Side-chain swaps in a minibinder against an IS200/IS605 family transposase

The starting design is a 66-residue minibinder, modelled with its first strand lying across helix and strand residues of an IS200/IS605 family transposase from Chitinophagaceae. Nothing here is measured: every structure and every effect on binding is a prediction.

Target sequence: MSNTWKQSAVHVVFAPKYRQALLLPSIREHVESHMAGKIDGMDHQLMAIYAMPDHVHLLMAISMNMAPAMIMQVIKGETAHWINGQKLLPAHFEWQRGYRWFHISADRVPVVARYIRRQPEHHGQERFVDEDQRLMREQGVDFDPQYGFHEPL

Starting binder: DDFDPKKYKKISLEDMLKKLDEGAFSYYVFLDKSGKRYALARDGNKKYISSSSDYEKVKKYIDENL

At one end of that strand, binder S26 and Y27 hydrogen-bond to the backbone of target L46 and M47. Further along, binder V29, F30 and L31 rest against the target helix carrying E29, H30, S33 and A36. Around the edges, binder R37, R42, K47 and D63 form salt bridges with target E29, D43, D40 and R117, respectively. Each step changes the binder and is compared with the baseline, the best design up to that point.

The first step is L31→R/I62→L, and predicted binding is much weaker. L31 had been nestled against target E29, H30 and S33, and I62, in the binder's second helix, against target R117. The variant cannot be placed reliably on the target, so there are no new contacts to read and neither swap can be singled out.

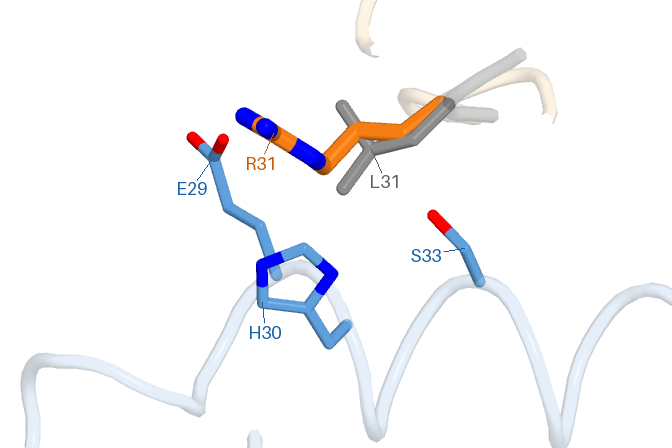
L31→R beside target E29, H30 and S33, with the old side chain gray, the new one orange and target residues blue. In every panel, a dashed line is a polar contact in that particular model; the text counts only contacts that most of the models share.

S26→I/Y27→F is predicted to destabilize the complex. Isoleucine lies against target Q45 and M47 but lacks serine's hydrogen bond to the target L46 backbone. Phenylalanine only grazes target M47, without tyrosine's backbone pairing there or its contact with target R117. The added nonpolar contact apparently does not cover these losses.

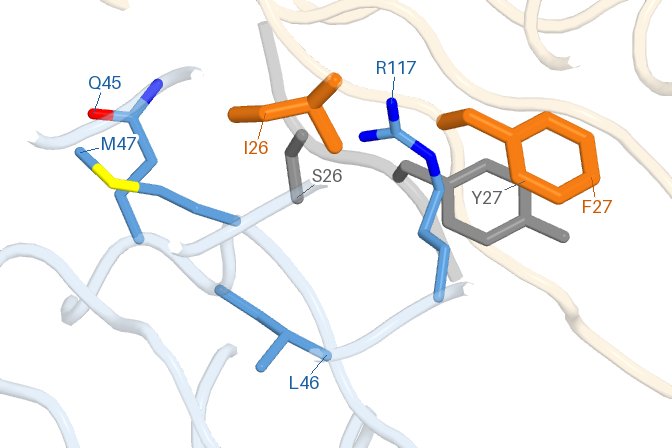
Y27→F and S26→I with target Q45, L46, M47 and R117.

With S26→L/F30→P/R42→Y, predicted binding is far weaker, and no dependable pose emerges. The original residues touched target L46, A36, and D43 and Q45, respectively. Proline lacks a backbone NH and could disrupt the first strand, though the other swaps may share the blame.

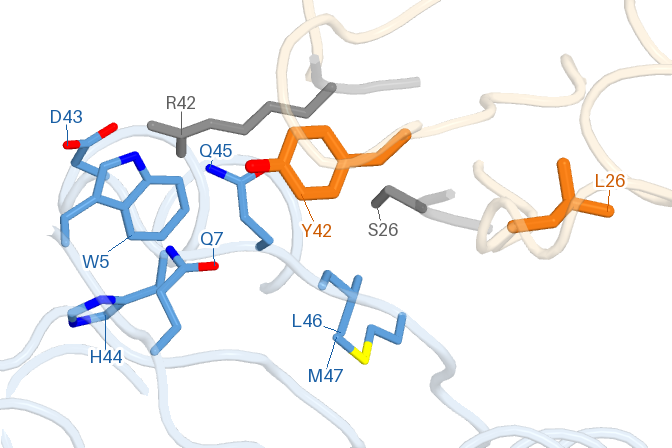
R42→Y and S26→L with target W5, Q7 and D43 through M47.

F30→R/I62→V is predicted to stabilize the complex, and it becomes the baseline. The phenylalanine simply leaned on target A36. Arginine keeps that contact and hydrogen-bonds to both the side chain and backbone of target S33, so its long stem and polar tip seem to suit this partly polar helix face. V62 still touches target R117, and the pose shifts, bringing binder S26 against target M47. This step alone cannot divide the credit.

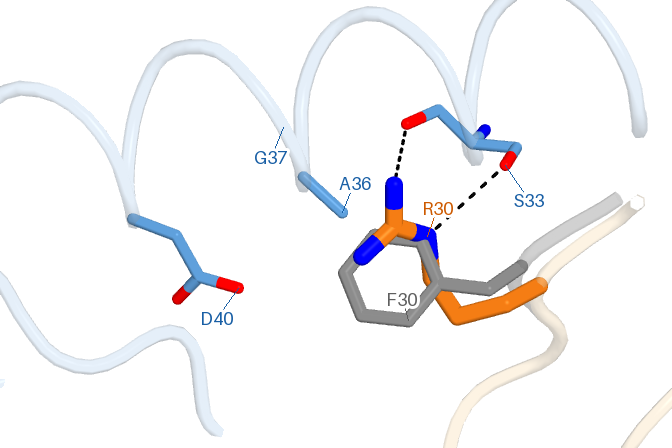
F30→R with target S33, A36, G37 and D40.

Next comes F25→M/Y28→W/L31→K, which makes predicted binding much weaker. M25, in a loop, reaches target V109 and P110, where phenylalanine only brushed target M47. W28 keeps tyrosine's contact with target L46 but not A36. K31 gains a salt bridge to target E29 while giving up side-chain contact with H30 and S33. The new contacts may be a poor trade for a close fit along the helix.

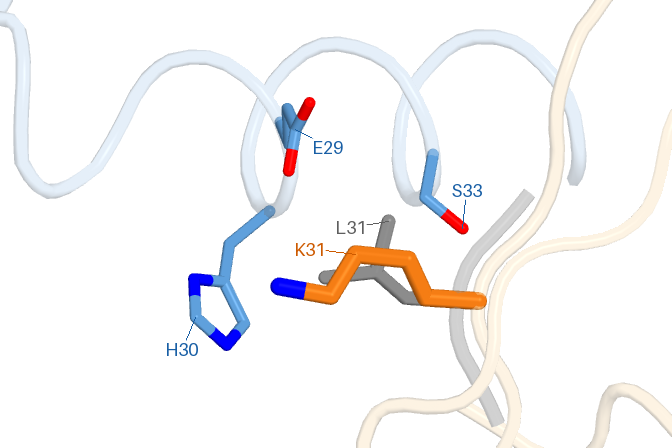
L31→K with target E29, H30 and S33.

L40→I, in the binder's second strand, gives stronger predicted binding and is carried forward. Neither side chain has a lasting contact with the target, and binder S26 actually loses its hydrogen bond to target L46. Beta-branched residues favor strands, so the benefit might lie within the binder's fold, but the contacts don't explain it.

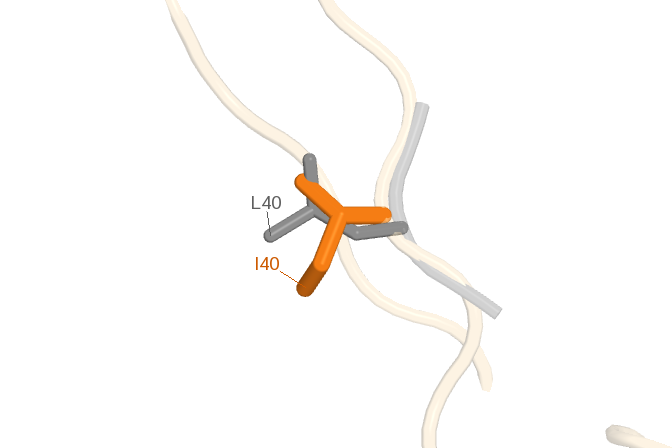
L40→I, with no target residue near enough to draw.

L31→M leaves predicted binding about the same, so leucine stays. Methionine touches the same target residues, E29, H30 and S33, and keeps the backbone hydrogen bond to S33. Another uncharged, nonpolar side chain of similar size seems to serve equally well.

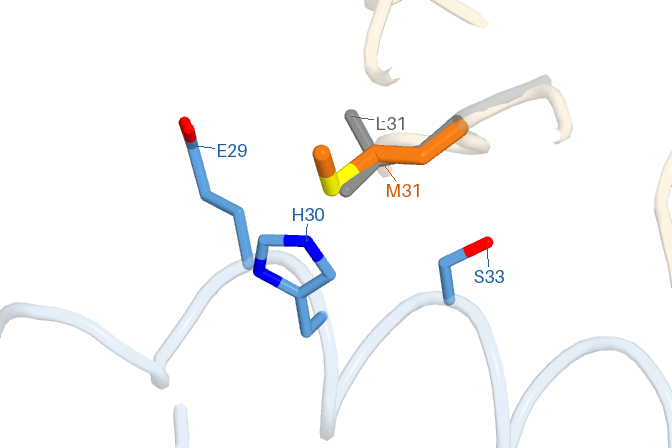
L31→M with target E29, H30 and S33.

The swaps D4→N/D43→N/S50→V are predicted to stabilize the complex, and all three join the baseline. Binder positions 4 and 50 are in loops and 43 is in the second strand, and none holds a steady target contact before or after. Elsewhere, binder Y27 and N45 lose hydrogen bonds to target M47 and Q45, and binder K47 loses its salt bridge to target D40. Removing negative charge might help near an acidic patch, but that is a guess the contacts don't confirm.

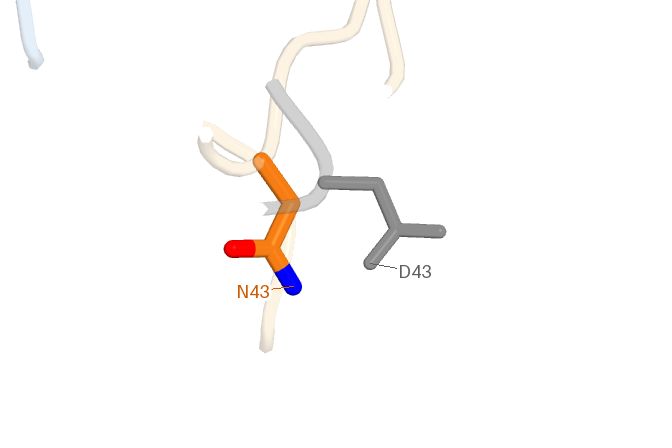
Binder D43→N, with no target residue within drawing range.

Predicted binding becomes far weaker with Y27→G/L66→F. Glycine restores the backbone pairing with target M47, though it is generally a poor strand former. At the binder's C terminus, F66 hydrogen-bonds through its backbone to target R114 as well as R117. Meanwhile binder R30 loses its close fit to target S33 and a salt bridge to target D40 that it has in the baseline, which may matter more.

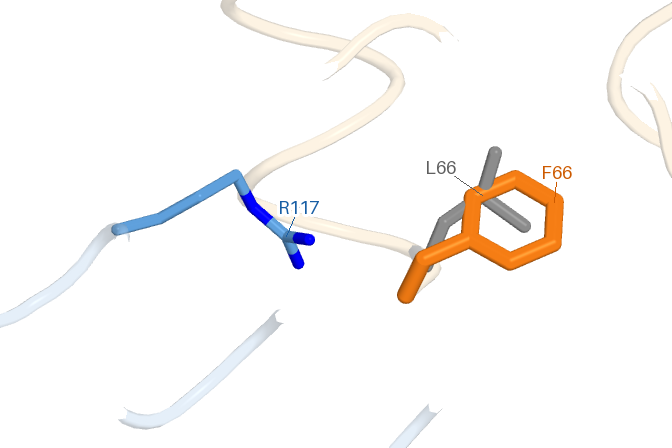
L66→F near target R117, with the old binder overlaid on the new pose.

R30→M/E64→I/L66→F is predicted to destabilize the complex severely. Methionine still touches target A36 but cannot reproduce arginine's polar bonds to S33 and D40. I64 drops a faint contact with target R118, and the backbone bond of residue 66 moves from target R117 to R114. Binder V29 and Y55 also let go of target E29, suggesting a looser hold on the whole helix.

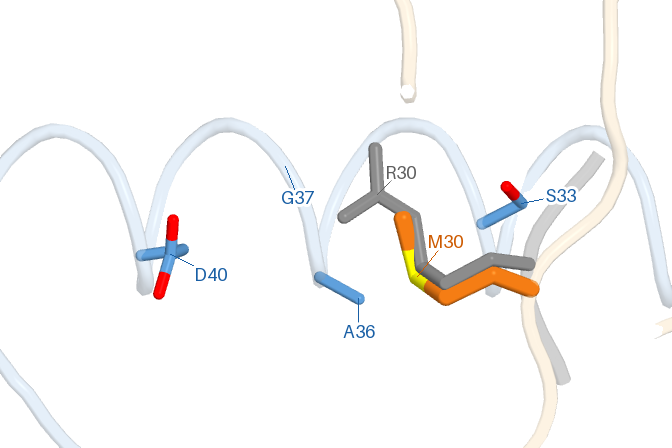
R30→M with target S33, A36, G37 and D40.

With L66→M, predicted binding is essentially unchanged, and the baseline stands. Methionine keeps the backbone bond to target R117, adds one to R114 and lays its side chain along R117. Extra contact at this end brings no evident gain.

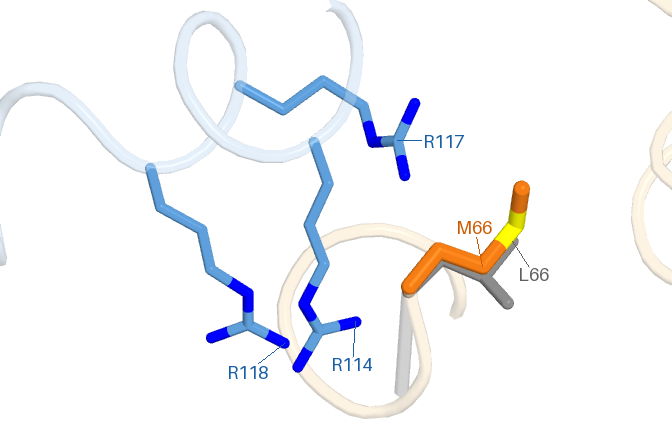
L66→M with target R114, R117 and R118.

For L31→H/R42→H/L66→F, predicted binding is much weaker. The swaps replace the leucine on the target helix, the arginine now paired with target D40 and the terminal leucine bonded to target R117. The modelled placement is too uncertain to show which change hurts.

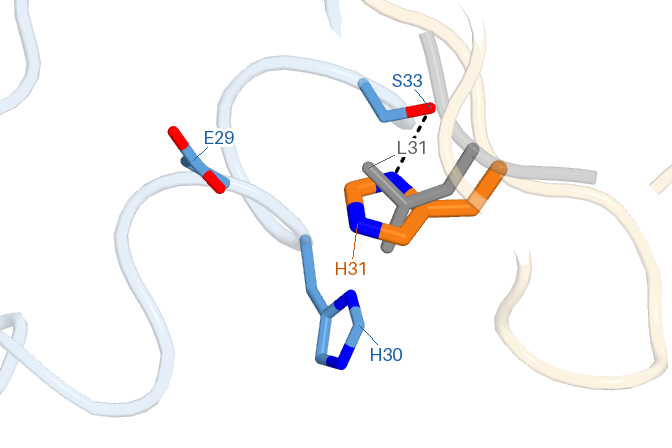
L31→H with target E29, H30 and S33.

L31→A/R42→H/E64→S is also predicted to destabilize the complex greatly. Alanine keeps the backbone bond to target S33 but loses leucine's side-chain contacts. H42 stays by target Q45 without the salt bridge to D40, and S64 has no steady partner. The pose shifts, and binder R30 comes away from target A36 and D40. Plausibly L31 helps hold its neighbor in place, although these swaps are not separated.

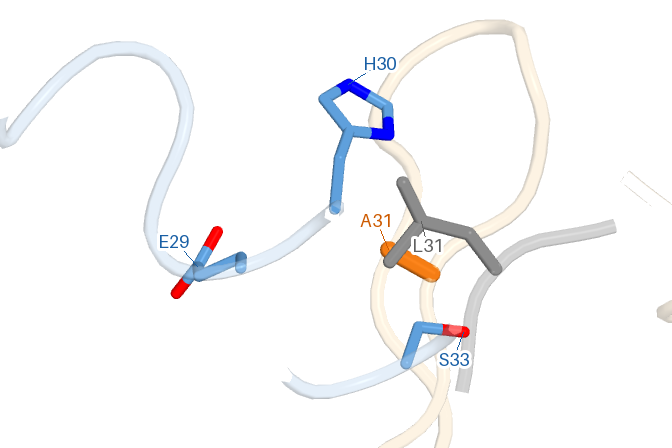
L31→A with target E29, H30 and S33.

R30→F restores the starting residue, and predicted binding is far weaker. The ring only skims target S33, with none of arginine's hydrogen bonds or its salt bridge to D40. Binder V29, L31 and Y55 lose contacts with the helix too, and new ones from binder D2 and Y8 don't compensate. As a lone swap, this is direct support for arginine at position 30.

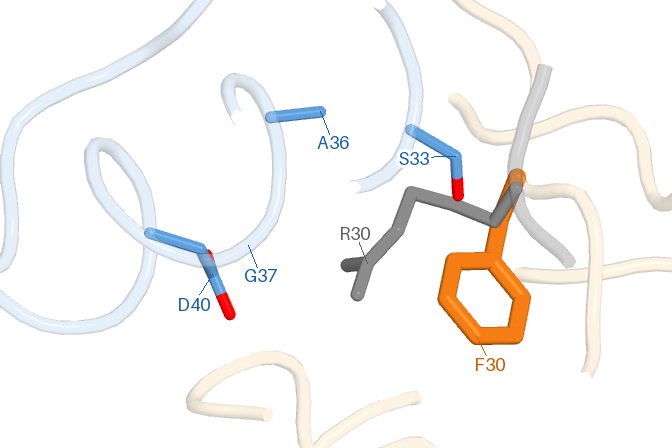
R30→F with target S33, A36, G37 and D40.

The single swap L31→E weakens predicted binding. Glutamate hydrogen-bonds to target H30 and still touches S33, but it leaves target E29, perhaps because like charges repel. Next door, binder R30 loses its hold on the target S33 side chain. Leucine remains.

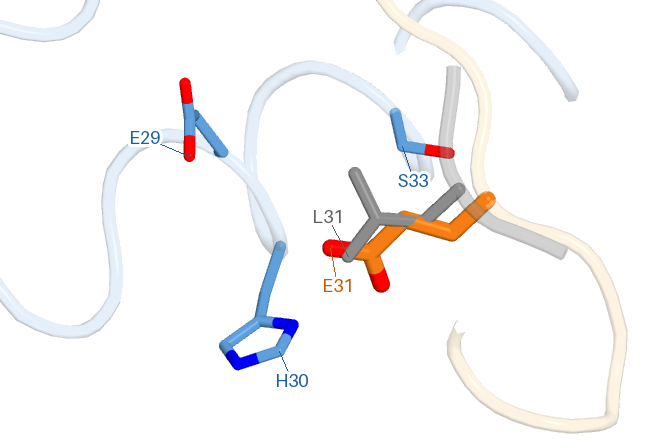
L31→E with target E29, H30 and S33.

R30→A/D63→Q is predicted to be strongly destabilizing. Alanine scarcely reaches target S33 and offers nothing to D40. In the second helix, Q63 only brushes target R118 and E121, where D63 made a backbone hydrogen bond to R118. Losing the arginine is a likely cause, given the phenylalanine result, but Q63 may contribute.

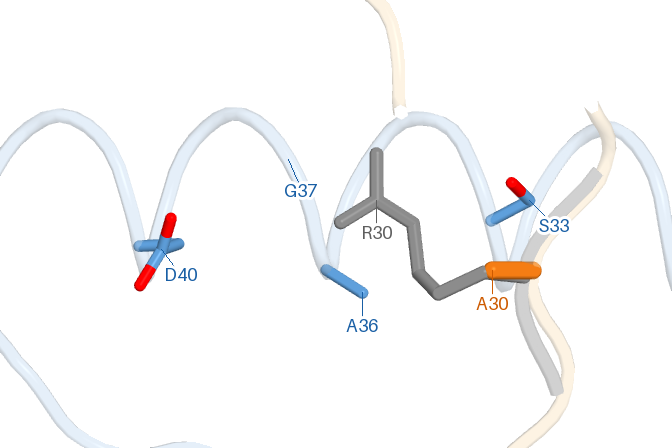
R30→A with target S33, A36, G37 and D40.

L66→F by itself makes predicted binding much weaker. Its backbone bond moves from target R117 to R114, binder Y55 no longer lies against target E29, and binder K47 regains its salt bridge to target D40. These modest changes don't account for so large an effect, though a rigid ring may fit worse than leucine or methionine. This swap could explain much of the loss in the earlier combinations containing it.

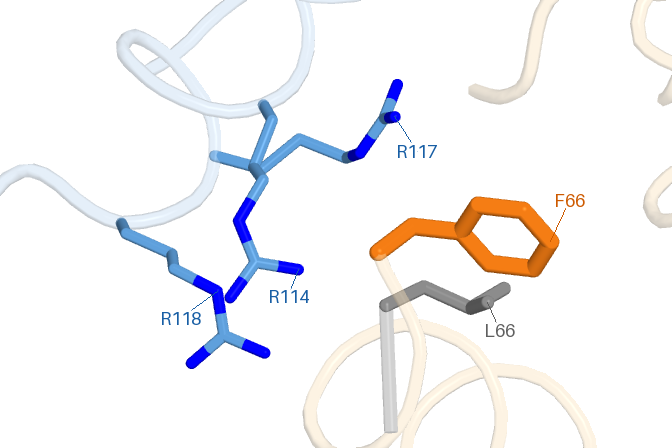
L66→F with target R114, R117 and R118.

With Y27→M/G44→L/L66→K, predicted binding is again far weaker. M27 loses tyrosine's light contacts, L44 reaches from its loop to target Q7, M47 and A106, and K66 moves from target R117 to R118. Binder Y28 leaves target A36, and binder R42 trades target D40 for Q45 and L46. The binder seems to gain on the target's strands at the expense of the helix.

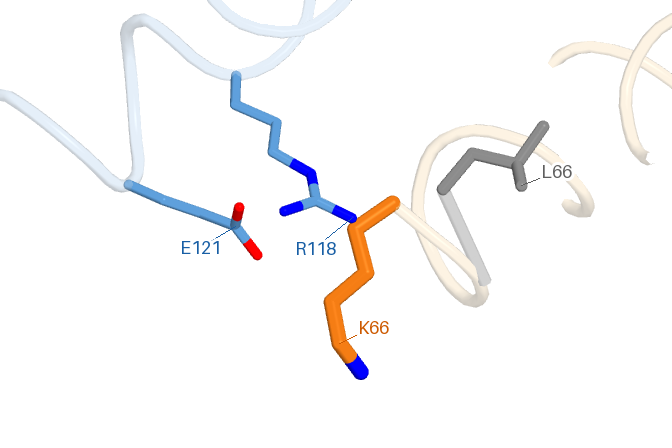
L66→K near target R118 and E121, with the old binder overlaid on the new pose.

D1→A/R42→V/L66→G makes no clear difference to predicted binding and is not kept. A1 has only a faint version of aspartate's contact with target G37, and G66 bonds through its backbone to target R118 instead of R117. V42 gives up the salt bridge to target D40, but binder K47 forms one, possibly standing in. The original side chains look dispensable, at least in this combination.

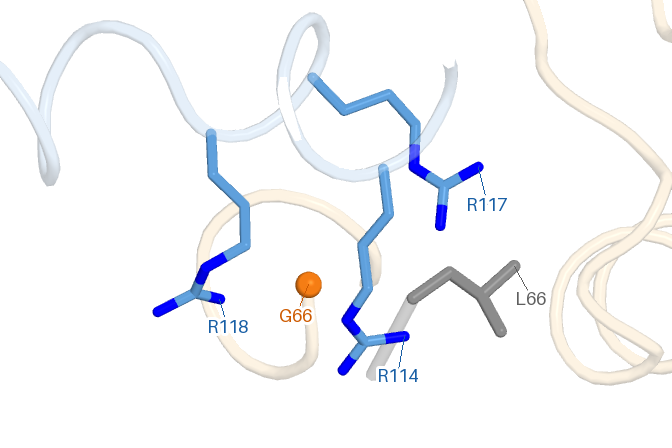
L66→G with target R114, R117 and R118.

The best design overall carries D4→N/F30→R/L40→I/D43→N/S50→V/I62→V. Its predicted binding is much stronger than the starting design's, and its interface is modelled with confidence.

Final binder: DDFNPKKYKKISLEDMLKKLDEGAFSYYVRLDKSGKRYAIARNGNKKYIVSSSDYEKVKKYVDENL

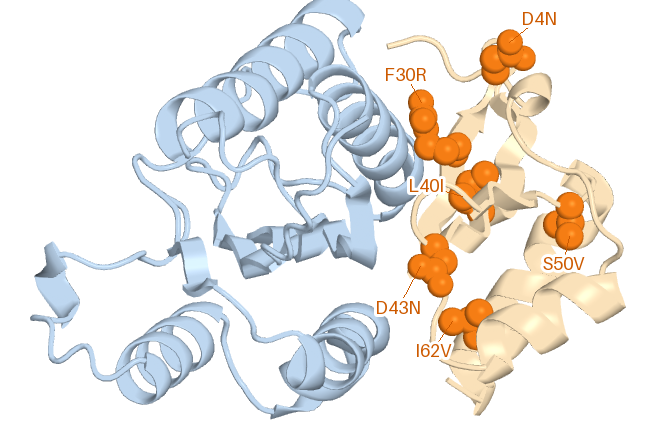
The whole final complex, target pale blue and binder pale orange, with side chains that differ from the start as orange spheres.

The predictions favor a binder whose first strand grips the target helix from E29 to D40. Binder position 30 does best with arginine, which lies along target S33 and A36, hydrogen-bonds to S33 and pairs with D40. Position 31 suits leucine or methionine against target E29, H30 and S33. Around them, binder S26 meets target M47, Y28 spans target A36 and L46, and V29, R37 and Y55 surround target E29. Binder R42 also pairs with target D40 but appears replaceable, and binder D63 and L66 reach target R118 and R117 through backbone hydrogen bonds.

Away from the interface, the predictions favor isoleucine at binder position 40 and the N4/N43/V50 combination, for reasons the contacts leave open. They disfavor phenylalanine at 30 or 66 and glutamate at 31, each tested alone. Methionine or alanine at 30, and arginine, lysine, histidine or alanine at 31, also fare poorly, though only in combinations. New contacts elsewhere are not predicted to pay when they loosen the hold of R30 and L31 on the target helix.